Q: The target is a pathogenicity locus protein from the Terrabacteria group, possibly a single domain of it. The site mixes greasy helical surface, including two tryptophans, with a loop of alternating charges. How does a nanobody cover the first while finding partners for the second?
Target: MKSDLQVIPGIGKNMAQHLINAGYPTVESLKKQDPEEIYLKDCVNMGEKVDRCALYVYRLAVHYANHDGVLPQDKQNWWDWKDN
Starting nanobody: QVKLEESGGGSVQAGGSLRLSCAASGHIDDGYYMGWFRQVPGKEREGVARIAAVDGETWYADSVRDRFTISQDNAKNTVYLQMNSLKLEDTAIYYCTLGYEPFGRRESDYPVWGQGTQVTVSS

Here is the predicted structure of the unmutated complex.
């Protein structure tokens, strides 16, 4: 089964596989999810701390899923979702 | 069209230190990673260290952890590799690399490579 995750800006094949392995195989599965929880599951699956930039991508991804693909005007790129 | 310009290689006695530099130029989005791979002739390239441009988060191979420090000057798209307590086994060609994939650990995750600089550690 092919995943639709790569429609999300910033998610390529590598990131999509991380999400699938963490239990989030589709854009639908990201709805109402907590990006911090996604990140922690990714770290558990990898057996090591995953790069924090992945959390920024997951923040974008969850927002994308929750808002039918609409992102804030000032947060169109995953690096716009970094900590302040 | 991204270019990497590296410098700082050379020869040093075991226990010594060297500092490598690498500057990136060309069109670069903010979501990039820079780092270093090394290659002993006849062996596969191995990752040494990398740093995320966005937030400065670092990764190190176990063989260099606590001896090497990667750092960046974001305003200049430049990274540095401070190599302390050098050992004979650190002798290799060191390549600066740039990529865009989070989790990039393999050489295939880095589409841009520098020319390489020789580091030689002698007893």
């Amino acid at each position: 089964m092919k995943s639709d995750l790569q429609v999300i800006p910033g998610i390529g094949k590598n990131m999509a596989q991380h999400l699938i392995n963490a239990g989030y195989p589709t854009v639908e599965s990201l709805k109402k999810q907590d990006p911090e929880e996604i990140y922690l599951k990714d770290c558990v699956n990898m057996g090591e701390k995953v790069d924090r930039c992945a959390l920024y991508v997951y923040r974008l991804a969850v927002h994308y899923a929750n808002h039918d693909g609409v992102l804030p005007q000032d947060k169109q790129n995953w690096w716009d979702w970094k900590d302040n | 069209q991204v270019k990497l310009e590296e410098s700082g290689g050379g020869s040093v006695q075991a226990g010594g230190s060297l500092r490598l530099s690498c500057a990136a130029s060309g069109h670069i989005d903010d979501g990039y990673y820079m780092g270093w791979f090394r290659q002993v002739p006849g062996k596969e390239r191995e990752g040494v260290a990398r740093i995320a441009a966005v937030d400065g988060e670092t990764w190190y191979a176990d063989s260099v952890r606590d001896r090497f420090t990667i750092s960046q000057d974001n305003a200049k798209n430049t990274v540095y590799l401070q190599m302390n307590s050098l050992k004979l086994e650190d002798t290799a060609i060191y390549y600066c690399t740039l990529g865009y994939e989070p989790f990039g650990r393999r050489e295939s995750d880095y589409p841009v490579w520098g020319q390489g600089t020789q580091v030689t550690v002698s007893s």

A: We can follow that through rounds of edits, each compared with the parent sequence, meaning the best design so far. All structures and binding outcomes here are computed rather than measured. Residues are numbered sequentially along each chain, not by an antibody scheme.

Q: The first edit is A52M in the binder's CDR2, where alanine only grazes target C53. What happens?

A: The variant is predicted to bind more weakly, and it has no reliable pose. Methionine may need more room than this spot offers.

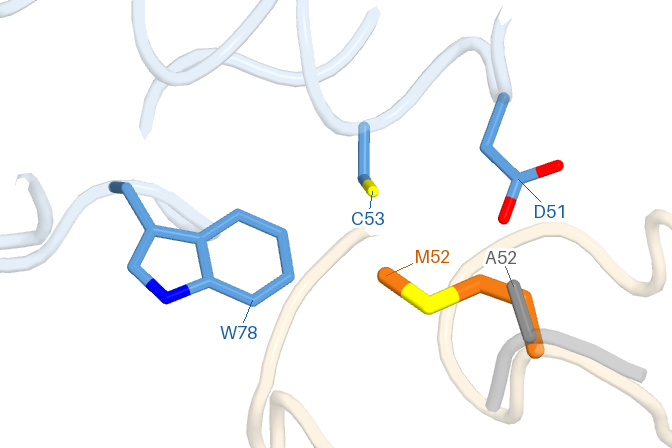
A52M near target D51, C53 and W78, with the old side chain in gray, the new one in orange and target residues in blue. The close-ups each come from a single predicted structure, whose polar contacts are dashed; the text goes by what most predictions agree on, which may be fewer bonds.

Q: What about D30E with D55F? In CDR1, D30 rests on target W79; in CDR2, D55 lies against target Y56 and hydrogen-bonds to it.

A: Predicted binding is reduced, with no well-defined complex. Phenylalanine cannot keep that side-chain hydrogen bond, though the longer acid at position 30 could also be responsible.

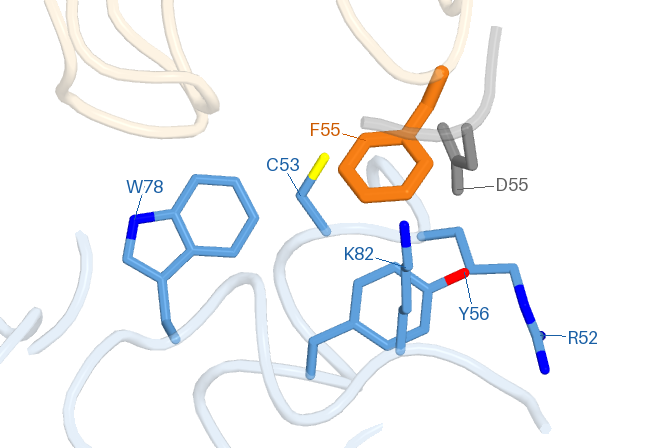
D55F with target R52, Y56, W78 and K82.

Q: In CDR3, P102 touches target M15, and its backbone hydrogen-bonds to target N14. How does P102F fare?

A: It is predicted to bind more tightly and becomes the parent sequence. The phenyl ring reaches target M15, C53, V57 and W78, although the N14 bond goes, as does binder E57's contact with target D51. Covering a hydrophobic patch that proline mostly leaves open probably outweighs those losses.

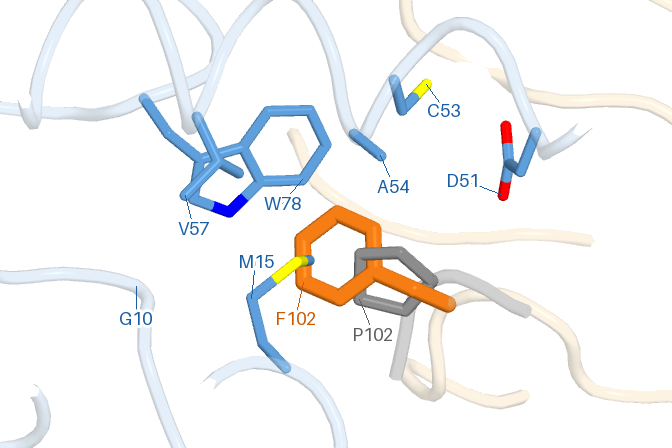
P102F among target M15, C53, V57 and W78.

Q: Next come D29S and V54F. Binder D29 now just brushes target W79, while binder V54 sits against target Y56, W78, W79 and K82.

A: Predicted binding is greatly reduced, and no dependable pose emerges. Valine already has close neighbours, so a ring may crowd them, but the two edits cannot be separated.

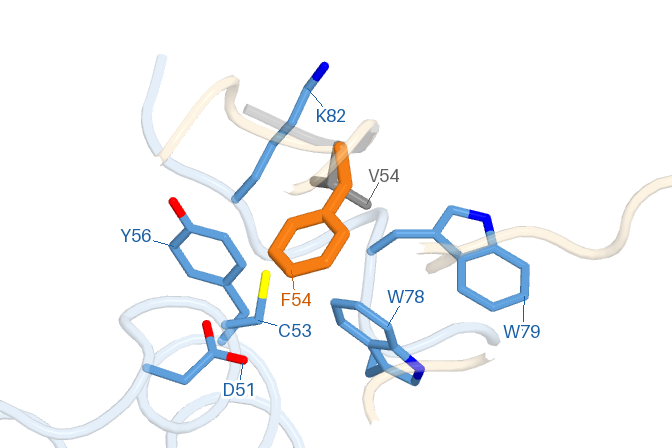
V54F laid onto the earlier design's pose, with target Y56, W78, W79 and K82.

Q: And F103Q with R105E, both in CDR3? F103 contacts target M15, H18, V50, D51 and A54, and R105 forms a salt bridge with target E48.

A: This pair is predicted to bind far more weakly, and its placement is uncertain. It removes a broad hydrophobic contact and puts a negative charge near an acid, and either could hurt.

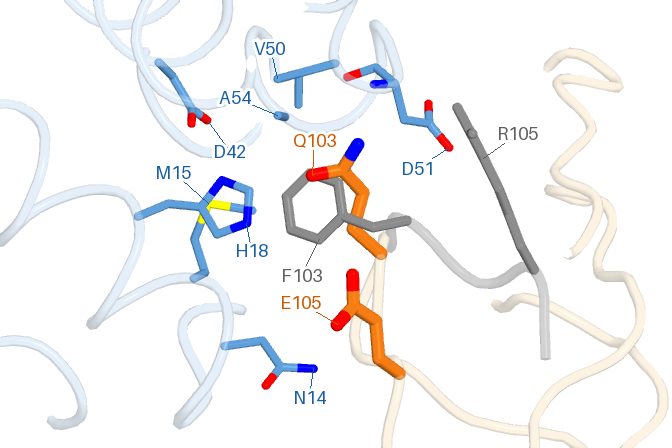
F103Q and R105E, with target M15, H18, V50, D51 and A54.

Q: Suppose the binder takes D29T and V54I, changing its light contact with target W79 and the valine against target Y56, W78, W79 and K82.

A: Predicted binding is reduced, again without a trustworthy pose. Even one extra carbon may be too much at position 54, although position 29 changes in both rounds that test this.

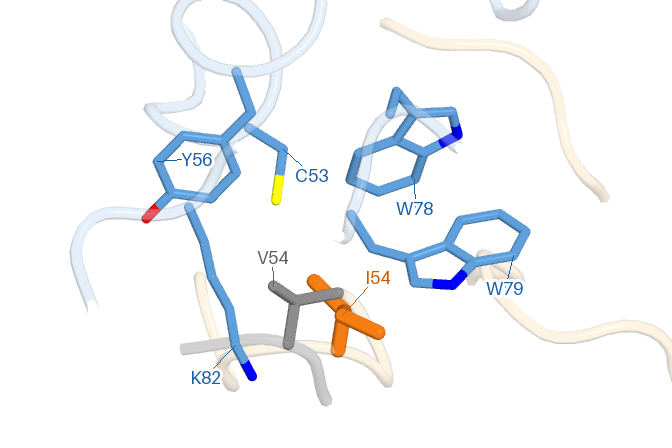
V54I beside target Y56, W78, W79 and K82.

Q: What does F103Q do alone, replacing the ring that touches target M15, H18, V50, D51 and A54?

A: The design is predicted to bind more weakly. Glutamine only skims target N14, H18, M46, E48, V50 and D51, and binder Y33 loses its hold on D51. Other contacts appear, including a salt bridge from binder E101 to target K13, but apparently do not make up for this. The loss is smaller than with R105E included, suggesting that the charge reversal has its own cost.

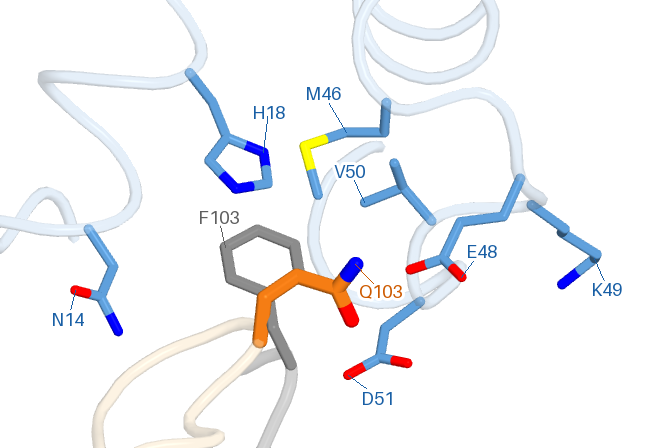
F103Q near target N14, H18, M46, E48, V50 and D51.

Q: Binder G31, in CDR1, lies at the very edge of contact with target W78 and W79. What comes of G31L?

A: Predicted binding is sharply reduced, and no clear pose is found. There may be no space for leucine, or the loop may need a backbone shape that glycine adopts most easily.

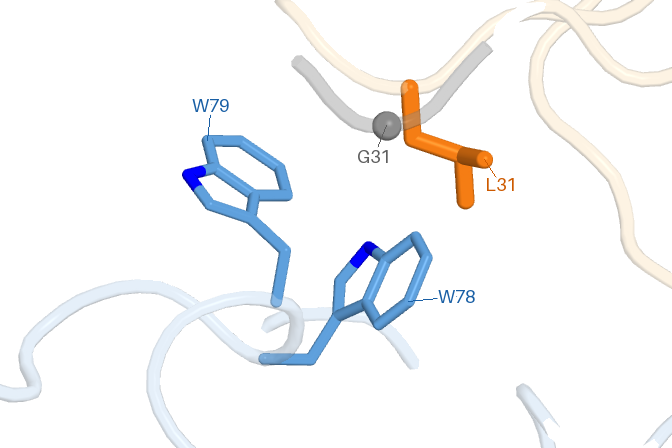
G31L next to target W78 and W79.

Q: Now E57D is combined with F103Q. In CDR2, E57 pairs with target K49 and touches target R52, while F103 covers the patch around target M15 and V50.

A: The combination is predicted to bind much more tightly, and both edits enter the parent sequence. Binder D57 keeps the K49 salt bridge and hydrogen-bonds to the backbone of R52, despite lying near the like charge of target D51. Q103 rests on V50 and makes hydrogen bonds with D51 involving each residue's backbone. Since F103Q alone is unfavorable, E57D makes the difference here, perhaps because the shorter acid lets the target loop sit where glutamine can engage it.

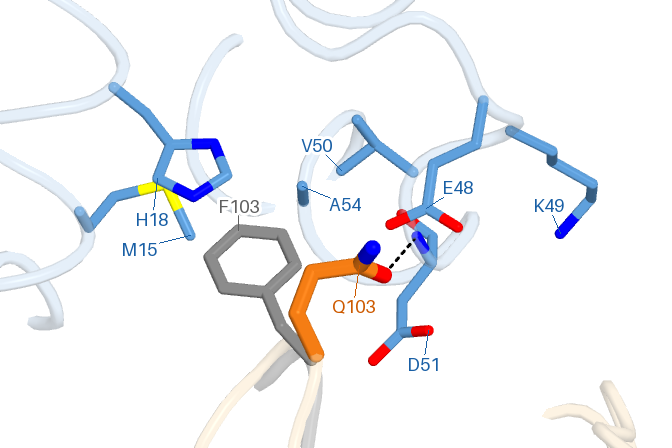
F103Q with target M15, H18, V50 and D51.

Q: What about E101K and R105L in CDR3? E101 has only a glancing contact with target N14, and R105 pairs with target E48.

A: Predicted binding is greatly reduced, leaving no credible pose. Leucine cannot form the salt bridge, and the new lysine might be repelled by target K13; their shares are unknown.

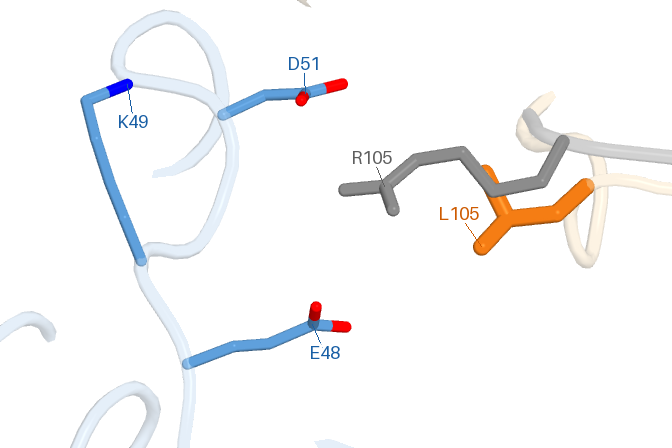
R105L laid onto the earlier design's pose, with target E48, K49 and D51.

Q: The next round pairs G31F with Q103G. Binder G31 grazes the target's two tryptophans, and Q103 engages target V50 and D51.

A: The variant is predicted to bind far more weakly and has no settled pose. A ring at position 31 plausibly meets the same obstacle as leucine, while glycine at 103 gives up the side-chain contacts and may loosen CDR3.

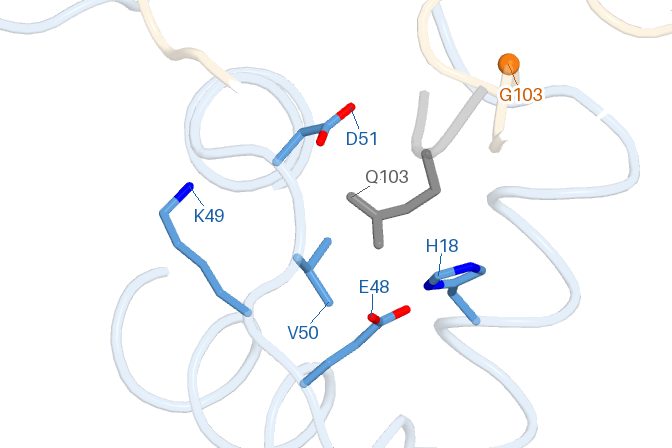
Q103G laid onto the earlier design's pose, with target H18, V50 and D51.

Q: How do R50Y and F102I fare? In CDR2, R50 forms a salt bridge with target D51, and F102 covers target M15, C53, A54, V57 and W78.

A: Predicted binding is improved, and the parent sequence takes both. Binder Y50 makes no lasting target contact, but R105 switches from E48 to D51. I102 covers the same patch as the ring, and the backbones of I102 and Q103 both gain hydrogen bonds to target N14. The compact side chain may let CDR3 sit closer, although neither edit is tested alone.

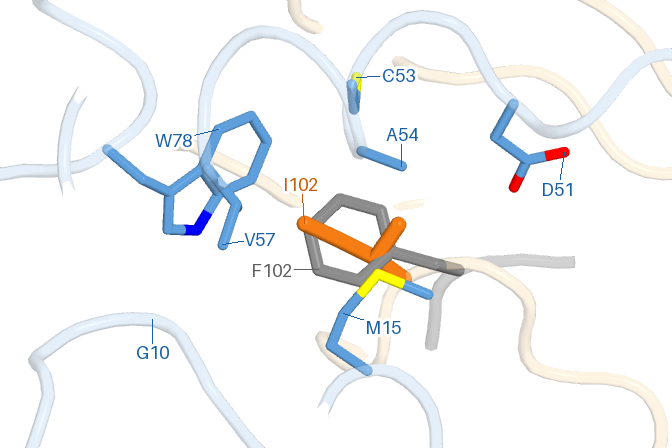
F102I among target M15, C53, A54, V57 and W78.

Q: Then D30Y with G104M? Binder D30 lies on target W79, and G104 in CDR3 is only just in touch with target N14.

A: Predicted binding is strongly reduced. Y30 still meets W79, while M104 merely brushes target D51. Binder Y50 and I102 gain contacts with D51, but the backbone bonds from positions 102 and 103 to N14 vanish, and binder V54 leaves target Y56. The added bulk seems to shift the binder away from those anchors.

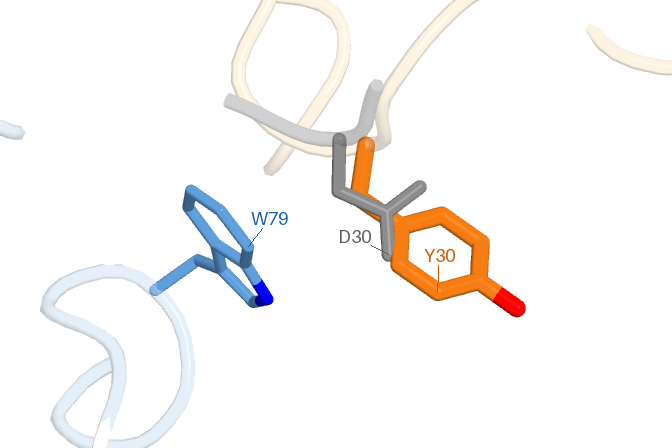
D30Y beside target W79.

Q: Binder R105 now pairs with target D51. What does R105V do?

A: It is predicted to bind much more weakly, with no convincing pose. This single edit shows that the model depends on the arginine, probably for its charge and reach, and fits the losses in rounds with glutamate or leucine there.

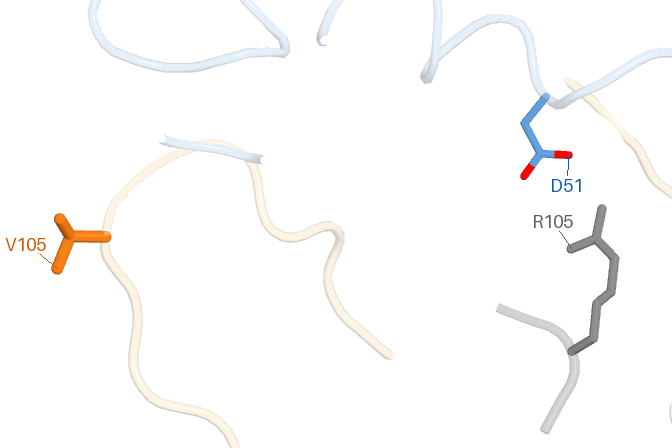
R105V laid onto the earlier design's pose, near target D51.

Q: Consider Y33I with Q103F. In CDR1, Y33 touches and hydrogen-bonds to target D51. Q103 hydrogen-bonds to target N14 and D51 and lies against M15, H18 and V50.

A: Predicted binding is greatly reduced. I33 has no stable target contact, and F103 keeps the N14 bond and the packing but none of the D51 hydrogen bonds. Binder D55 also leaves target Y56, and binder R106 approaches the like charge of target K13. Target W79 gains binder D29 and Y100 but loses V54. Stripping D51 of polar partners is a likely cause.

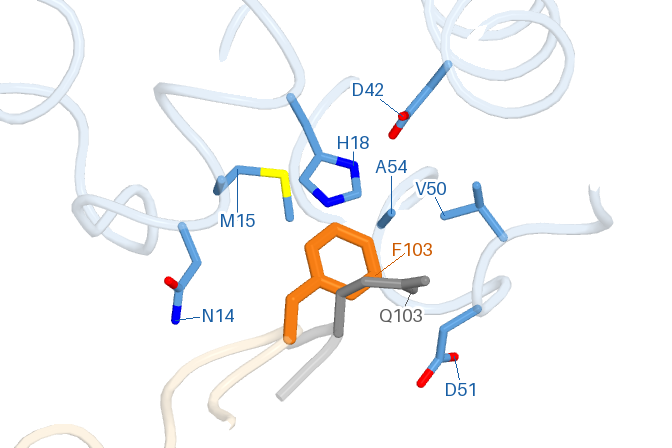
Q103F with target N14, M15, H18, V50, D51 and A54.

Q: What of G31Y and I102Y? Binder G31 skirts target W78 and W79, while I102 covers the hydrophobic patch and bonds to target N14 through its backbone.

A: The pair is predicted to bind far more weakly, and the pose is unresolved. Bulk at position 31 could suffice, but tyrosine at 102 also brings a hydroxyl to a greasy surface.

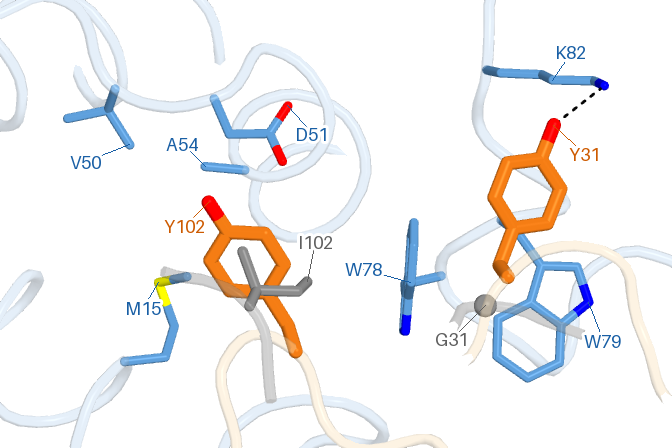
I102Y and G31Y, with target M15, A54, W78 and W79.

Q: And G31A with R106H? The glycine lightly touches both target tryptophans, and R106 in CDR3 hydrogen-bonds to target N14.

A: Predicted binding is sharply reduced. A31 grazes only W78, and H106 holds no steady contact. Binder Q103 loses its N14 bond, and I102 loses target V57. Histidine may be too short to reach N14, or even a methyl at position 31 may displace the binder.

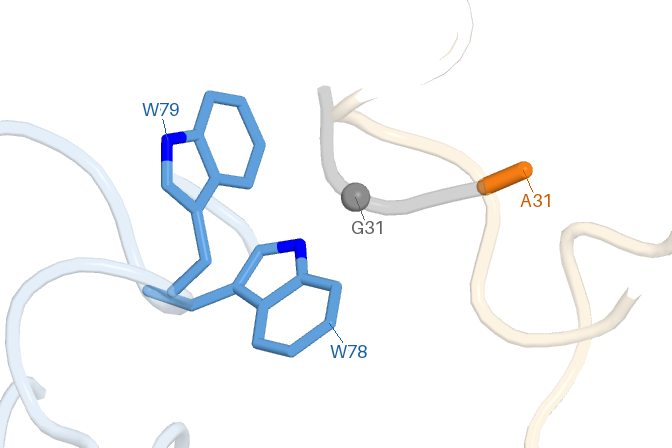
G31A near target W78 and W79.

Q: What happens with Y33T, at the binder tyrosine that touches and hydrogen-bonds to target D51?

A: The design is predicted to bind more weakly. T33 makes no consistent target contact, presumably because its hydroxyl sits too close to the backbone to reach D51.

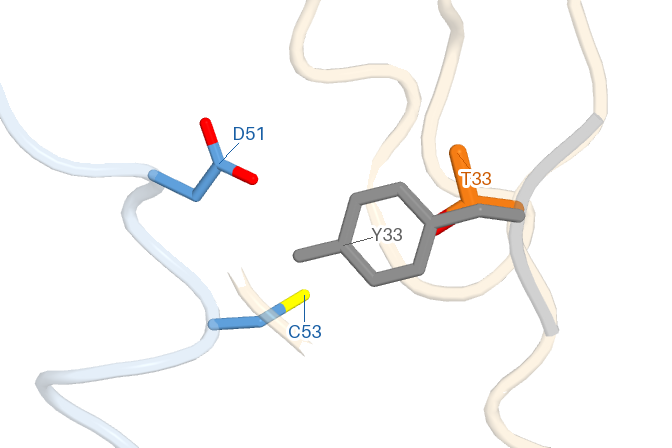
Y33T with target D51 and C53.

Q: How about I102Y with R106K? Both original binder residues hydrogen-bond to target N14, and I102 also covers target M15, C53, A54, V57 and W78.

A: Predicted binding is greatly reduced, with no reliable pose. Phenylalanine is tolerated at 102 in an earlier parent sequence, so tyrosine's hydroxyl is suspect, but lysine may also fail to reproduce arginine's hydrogen bond.

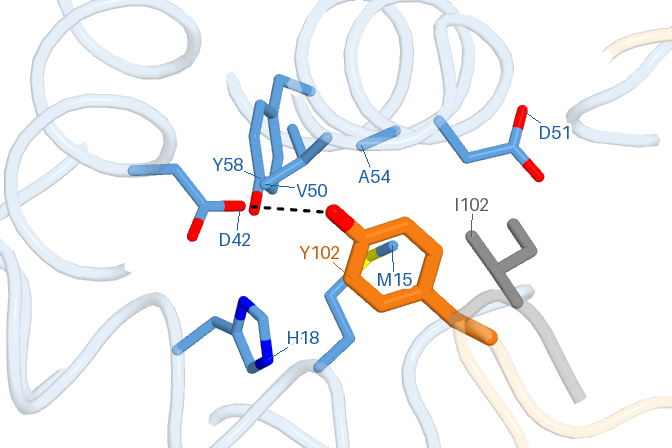
I102Y with target M15, H18, V50, D51 and A54.

Q: Which design comes out best overall?

A: The one carrying R50Y, E57D, P102I and F103Q. It has a confidently modelled interface and is predicted to bind much more tightly than the starting nanobody.
Final sequence: QVKLEESGGGSVQAGGSLRLSCAASGHIDDGYYMGWFRQVPGKEREGVAYIAAVDGDTWYADSVRDRFTISQDNAKNTVYLQMNSLKLEDTAIYYCTLGYEIQGRRESDYPVWGQGTQVTVSS

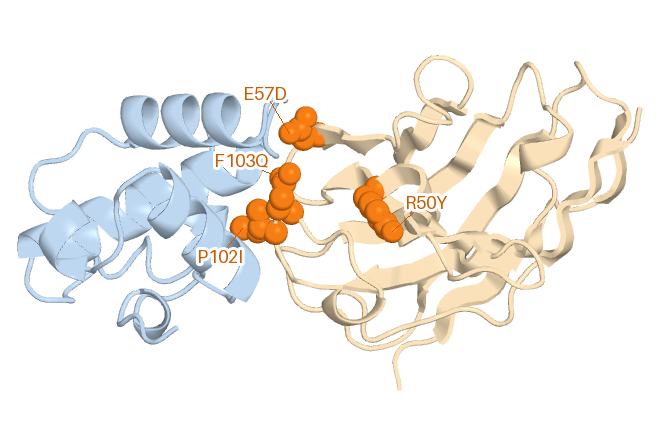
The final complex, with the target pale blue, the binder pale orange and side chains that differ from the start as orange spheres.

Q: So what does this target want from a binder?

A: The predictions favor a hydrophobic side chain at binder position 102, such as isoleucine, covering target M15, C53, A54, V57 and W78. They favor polar partners for target D51, supplied by Y33, Q103 and R105, with glutamine helpful only in the company of D57, which pairs with target K49. Target N14 is held by R106 and the CDR3 backbone. On the aromatic side, binder V54 lies against target Y56 and both tryptophans, D55 bonds to Y56, and D30 rests on W79.

The predictions disfavor enlarging binder G31 or A52, shortening Y33, and replacing R105 with an acidic or hydrophobic residue. On the weaker evidence of paired edits, they also argue against more bulk at 30, 54, 55 or 104, tyrosine at 102, and replacing R106.